Side-chain replacements in a minibinder against UPF0122 protein DDY70_04280

The starting design is a helical minibinder of 93 residues that sets its first two helices against UPF0122 protein DDY70_04280 from Eubacteriales. All structures and outcomes described here are computed predictions, and none has been measured.

Target sequence: MFEKNMKIAYLLDFYGDVLDEKCARIMEAYYEDDLSLAEIAEGEKISRQGVRHIIKKGEEELSFLEEKLGLAAHYKELSALAEELSATAADLLSRGDQKTAEVLTDAAKTILNKGV

Starting design: SSEEEELVKVFRKFMKALKGDRKLNREVLKLLAEIFKLLDELEEEAEDEEEIEEIKEEIEELVEKILEKMSKVPGFKPYQERFYEILMELVNQ

Predicted structure:
Amino acid sequence: MFEKNMKIAYLLDFYGDVLDEKCARIMEAYYEDDLSLAEIAEGEKISRQGVRHIIKKGEEELSFLEEKLGLAAHYKELSALAEELSATAADLLSRGDQKTAEVLTDAAKTILNKGV
Amino acid sequence: SSEEEELVKVFRKFMKALKGDRKLNREVLKLLAEIFKLLDELEEEAEDEEEIEEIKEEIEELVEKILEKMSKVPGFKPYQERFYEILMELVNQ
Repeated sequence: MFEKNMKIAYLLDFYGDVLDEKCARIMEAYYEDDLSLAEIAEGEKISRQGVRHIIKKGEEELSFLEEKLGLAAHYKELSALAEELSATAADLLSRGDQKTAEVLTDAAKTILNKGV
Repeated sequence: SSEEEELVKVFRKFMKALKGDRKLNREVLKLLAEIFKLLDELEEEAEDEEEIEEIKEEIEELVEKILEKMSKVPGFKPYQERFYEILMELVNQ
């Protein structure tokens, strides 16, 4: 019944600092280290139900912030654009247009470095 | 709304400027979370003038705390006035 939402692992990269230390540790154990609820409960010396509660509250806080700020969605859009530019640059390079390829490669890097 | 879109742009720039300062990032995210919760409460639940004014005062206090944290970030001072203006416009809608 309790299912792992891999979108949450992505949100941790953007908002994980909002979580208090215990919640962050438990969320990392669950989403990044792939520990079971039972394993986390043993390590934290709390019940499995307590672990579920902490994880669910962390998920809700991360999802709320993404709903309001959209940082993860925005970065995903910029990453897709940068990938498209890089693919076009690789094609241009294969055709011998090194100058144009370098311009697009630099643009892709600029988007990822400044586009937030 | 265009105010909300502009607010998000300012926040994204601020959050990028906070890279590498996890403590400040945590403090700002907690303040923003509280502000957004109060804005939702103001829009959806508050009905009498006294309650509305109390919520607005609480938001303004939180905004002042964010402005103080912005003052600690090099090059972000020019965004403080605009950030305040946008948030207070949202509060007064």

Binder helix 1 lies against the target's Leu69, Leu71, His74 and C-terminal tail. Helix 2 runs from the target's Asp17 and Val18 to its Phe64, Lys68 and Leu69. Each variant is made from, and compared with, the current lead, meaning the best design so far. Replacements are always in the binder.

1. Phe36His alters a helix 2 ring that rests against the target's Phe64, Lys68 and Leu69. The variant is a much poorer predicted binder. No reliable bound arrangement emerges, perhaps because the smaller, more polar histidine covers this largely hydrophobic patch badly.

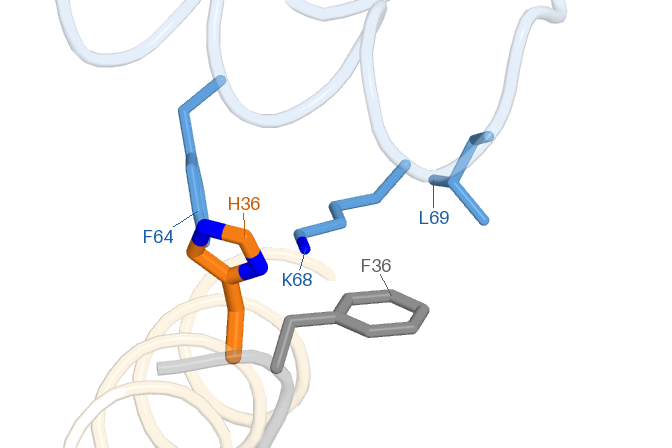
Phe36His, overlaid on the earlier design's pose, with the old side chain gray, the new one orange and target Phe64, Lys68 and Leu69 blue. Only one of the repeated predictions is pictured each time, with dashes for its possible hydrogen bonds; a bond that most other predictions lack is treated as absent in the text.

2. Asp40Asn replaces the acid that forms a salt bridge with target Lys68. The result is a poorer predicted binder, whose position on the target is uncertain. Asparagine has a similar shape but no charge, which suggests that the charge matters.

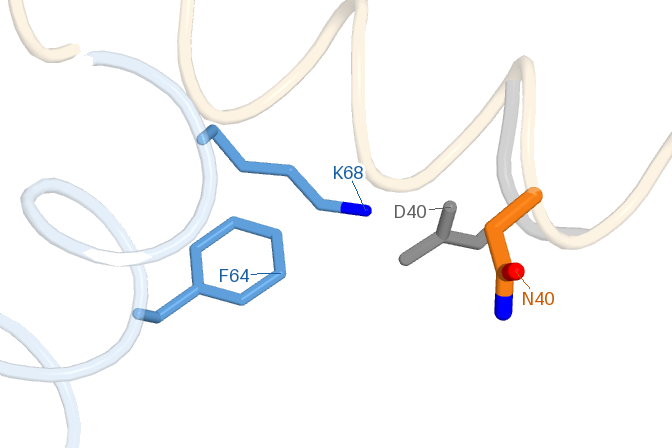
Asp40Asn, overlaid on the earlier design's pose, beside target Phe64 and Lys68.

3. Phe11His and Leu29Met come together: Phe11 touches target Leu69, while Leu29 sits against target Tyr15 and Val18. They give a far poorer predicted binder that cannot be placed with confidence. Either replacement could disturb the nonpolar packing, and their effects cannot be separated here.

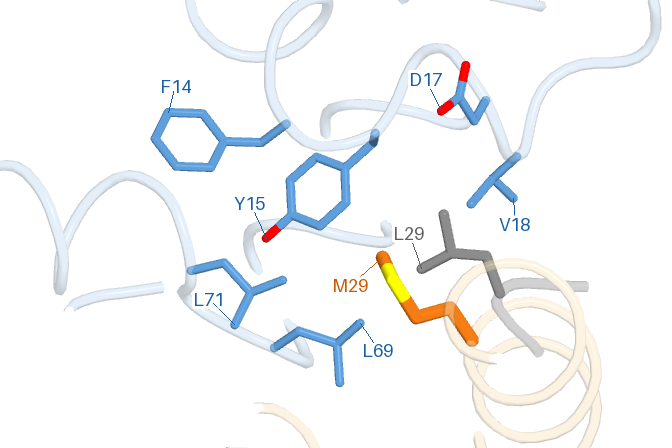
Leu29Met among target residues including Phe14, Tyr15, Asp17 and Val18.

4. Arg22Tyr exchanges the helix 2 arginine that lies against target Asp17 and forms a salt bridge with it. This variant is a poorer predicted binder, so the starting design remains the current lead. Its placement is unresolved, plausibly because neutral tyrosine cannot supply the charge pairing.

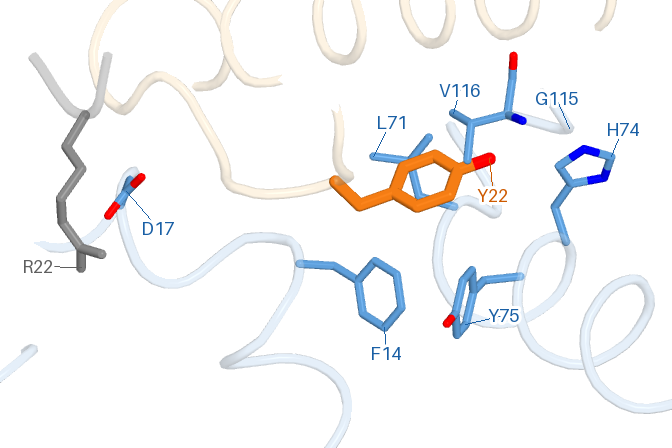
Arg22Tyr, overlaid on the earlier design's pose, with target residues including Phe14 and Asp17.

5. Ala33Gln and Lys37Arg change adjacent turns of helix 2, where Ala33 grazes target Phe64 and Leu65 and Lys37 leans on that same phenylalanine. The pair makes a better predicted binder, and both are carried forward. Gln33 hydrogen-bonds to target Glu61, both new residues contact target Phe64, and binder Arg26 gains a hydrogen bond to the backbone of target Val18. Glutamine's longer, polar reach is a plausible cause, although neither replacement is tested alone.

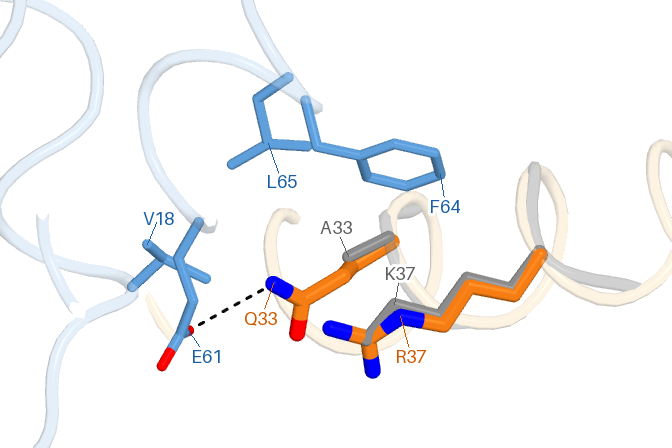
Ala33Gln and Lys37Arg with target Val18, Glu61, Phe64 and Leu65.

6. Lys16Phe replaces a helix 1 lysine that touches target Lys114 and Val116 and hydrogen-bonds to the backbone of target Asn113. A better predicted binder results and becomes the current lead. Phe16 settles against target Tyr75 and Gly115, while binder Lys30 regains a hydrogen bond to the backbone of target Val18. Aromatic packing on the tyrosine probably outweighs the lost polar contact.

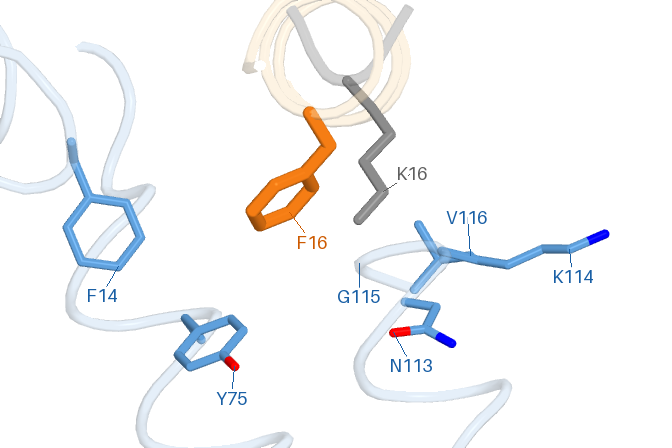
Lys16Phe with target Phe14, Tyr75 and Asn113 through Val116.

7. Leu87Val shortens a helix 4 residue that has no lasting contact with the target. Predicted binding is about the same, and the replacement is not kept. Val87 also stays off the interface. Binder Arg22 loses its packing against target Asp17, and binder Arg26 its bond to target Val18, at no evident cost.

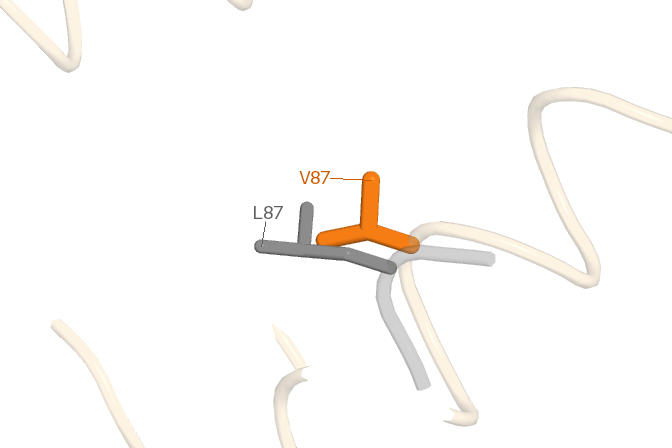
Leu87Val, with no target residue near enough to be drawn.

8. Lys13Val is paired with Arg26Asn. Lys13 has no consistent target partner, whereas Arg26 lies against target Asp17 and hydrogen-bonds to the target backbone at Asp17, Val18 and Leu19. The variant is a poorer predicted binder. Val13 makes no stable contact, and Asn26 retains only the interactions with Asp17. Its shorter reach may explain the loss, though Lys13Val could contribute.

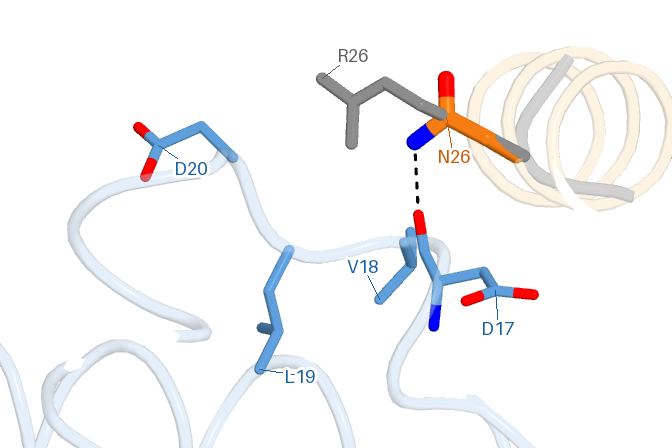
Arg26Asn beside target Asp17, Val18, Leu19 and Asp20.

9. Met15Leu puts a branched side chain where methionine meets target Leu71. This is a better predicted binder and is adopted. Leu15 only brushes target Leu69 and Leu71. Target Val116 gains a backbone hydrogen bond from binder Lys13 and packing from binder Phe16, which leaves target Gly115, and binder Lys30 loses its bond to target Val18. These mixed changes do not clearly explain the gain.

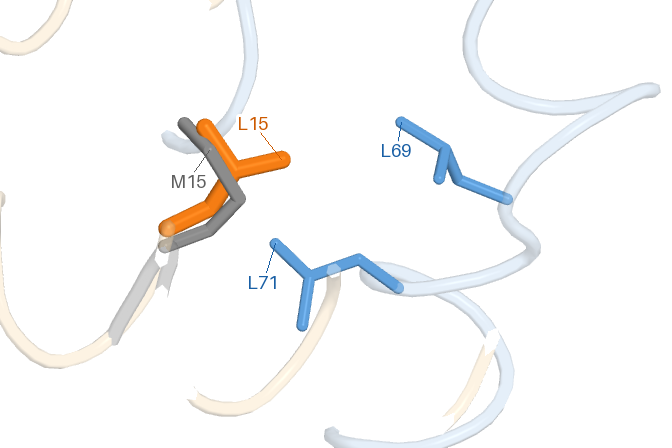
Met15Leu near target Leu69 and Leu71.

10. Phe36His is combined with Lys77Trp. Phe36 covers target Phe64, Lys68 and Leu69, while Lys77, in helix 4, has no regular target contact. The outcome is a much poorer predicted binder with no dependable bound geometry. Histidine alone had a similar effect in variant 1, making it the likelier cause.

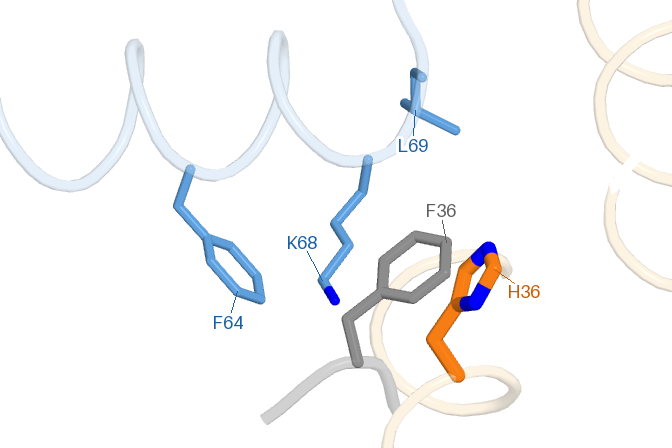
Phe36His with target Phe64, Lys68 and Leu69.

11. Lys56Arg and Leu90Val alter residues in helices 3 and 4 that lack persistent target contacts. The variant is neither a better nor a poorer predicted binder, and the current lead stands. The new side chains also miss the target, which probably accounts for the unchanged result.

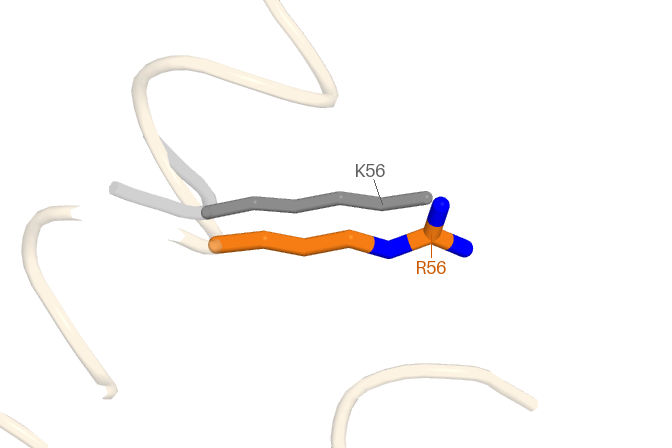
Lys56Arg, with no target residue close enough to appear.

12. Phe11Gln replaces the ring lying on target Leu69, and Ser71Ala changes a helix 3 residue with no sustained target contact. Together they yield a better predicted binder, the new current lead. Gln11 still meets Leu69, and Ala71 remains off the interface. Binder Leu15, Phe36 and Arg37 gain packing on target Leu69, Leu65 and Phe64 respectively, while binder Gln33 leaves Phe64. The helices may seat more snugly, but neither replacement can be credited alone.

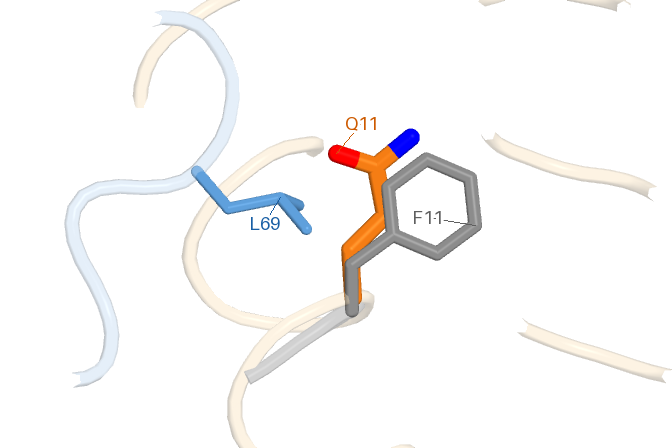
Phe11Gln beside target Leu69.

13. Arg26Lys keeps the positive charge of the residue that hydrogen-bonds to the target backbone at Asp17, Val18 and Leu19. It is a far poorer predicted binder. Lys26 touches Asp17 without those bonds, and the binder shifts: its Val8, Gln11 and Arg12 lose their contacts with target Leu69, as helix 1 gains others with target Phe14 and Leu71. Arginine's broad guanidinium group apparently spans this backbone as lysine's amine cannot.

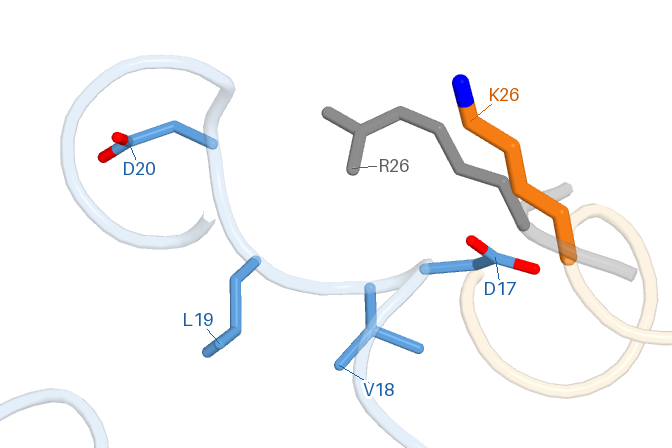
Arg26Lys with target Asp17, Val18, Leu19 and Asp20.

14. Lys30Leu removes the charge from a side chain resting on target Val18. The variant is a comparable predicted binder and is not taken forward. Leu30 keeps that contact, and binder Gln33 returns to target Phe64. Either residue's hydrocarbon portion seems sufficient here.

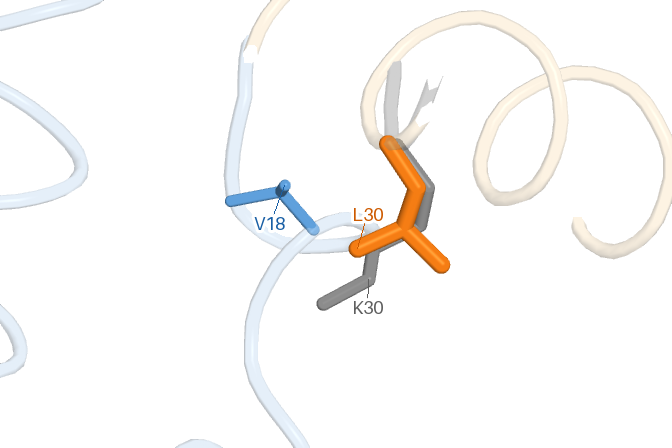
Lys30Leu beside target Val18.

15. Leu29Thr changes the leucine nestled against target Tyr15, Asp17 and Val18. A much poorer predicted binder follows, without a trustworthy position on the target. Threonine is shorter, more polar and less suited to helices, so it probably leaves this site underfilled.

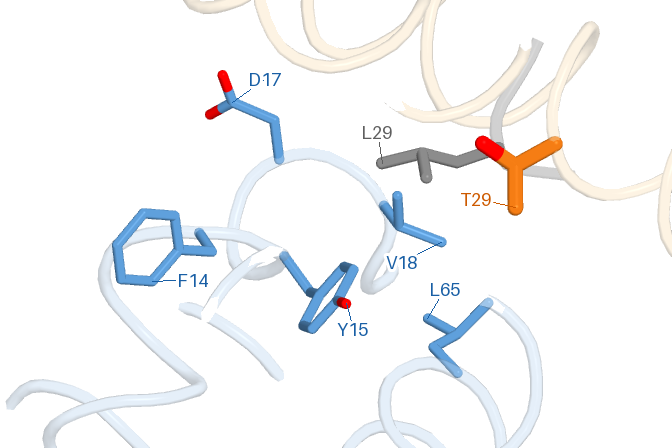
Leu29Thr among target Phe14, Tyr15, Asp17, Val18 and Leu65.

16. Phe36Leu substitutes an aliphatic side chain for the ring contacting target Phe64, Leu65, Lys68 and Leu69. The variant is a poorer predicted binder. Leu36 keeps these partners except Leu65, while binder Leu15 loses target Leu69 and binder Gln33 gains target Val18. Hydrophobic character appears to preserve the arrangement, with the larger ring filling the patch more fully.

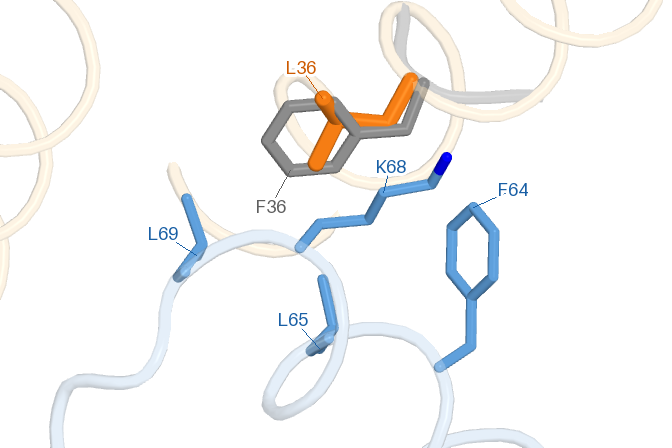
Phe36Leu with target Phe64, Leu65, Lys68 and Leu69.

The best design overall is variant 12, which carries Phe11Gln, Met15Leu, Lys16Phe, Ala33Gln, Lys37Arg and Ser71Ala. It is a far better predicted binder than the starting design, and its interface is modelled with confidence.

Final design: SSEEEELVKVQRKFLFALKGDRKLNREVLKLLQEIFRLLDELEEEAEDEEEIEEIKEEIEELVEKILEKMAKVPGFKPYQERFYEILMELVNQ

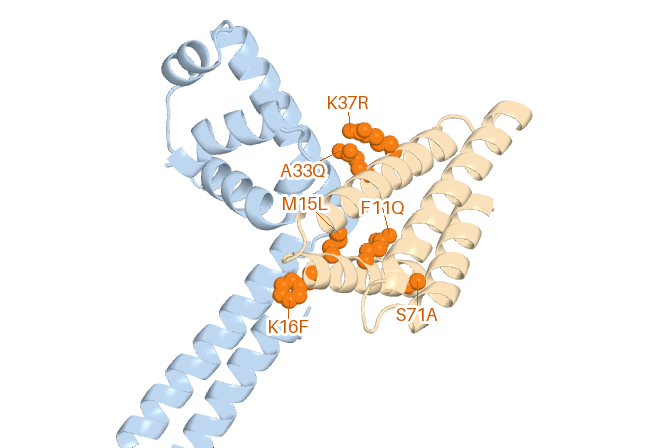
The whole final complex, with the target pale blue, the binder pale orange and side chains that differ from the start as orange spheres.

Against this target, the predictions favor a binder whose helix 2 places hydrophobic anchors between charged ends. Leu29 fills the site at target Tyr15 and Val18, and Phe36 covers the patch around target Phe64 and Leu69. At one end, Arg22 pairs with target Asp17 and Arg26 hydrogen-bonds along the adjoining backbone; at the other, Asp40 pairs with target Lys68. Gln33, reaching target Glu61, is favored in combination with Arg37.

On helix 1, the predictions prefer phenylalanine at position 16, facing target Tyr75, and leucine at 15. Position 11 need not be aromatic, since glutamine serves alongside Ser71Ala. Arg12 hydrogen-bonds to the backbone of target Leu69, but its importance is untested. Position 30 accepts lysine or leucine, and the conservative replacements at 56, 87 and 90 matter little. The predictions argue against neutralizing binder position 22 or 40, shortening Arg26 even with its charge retained, and putting smaller or more polar side chains at 29 or 36.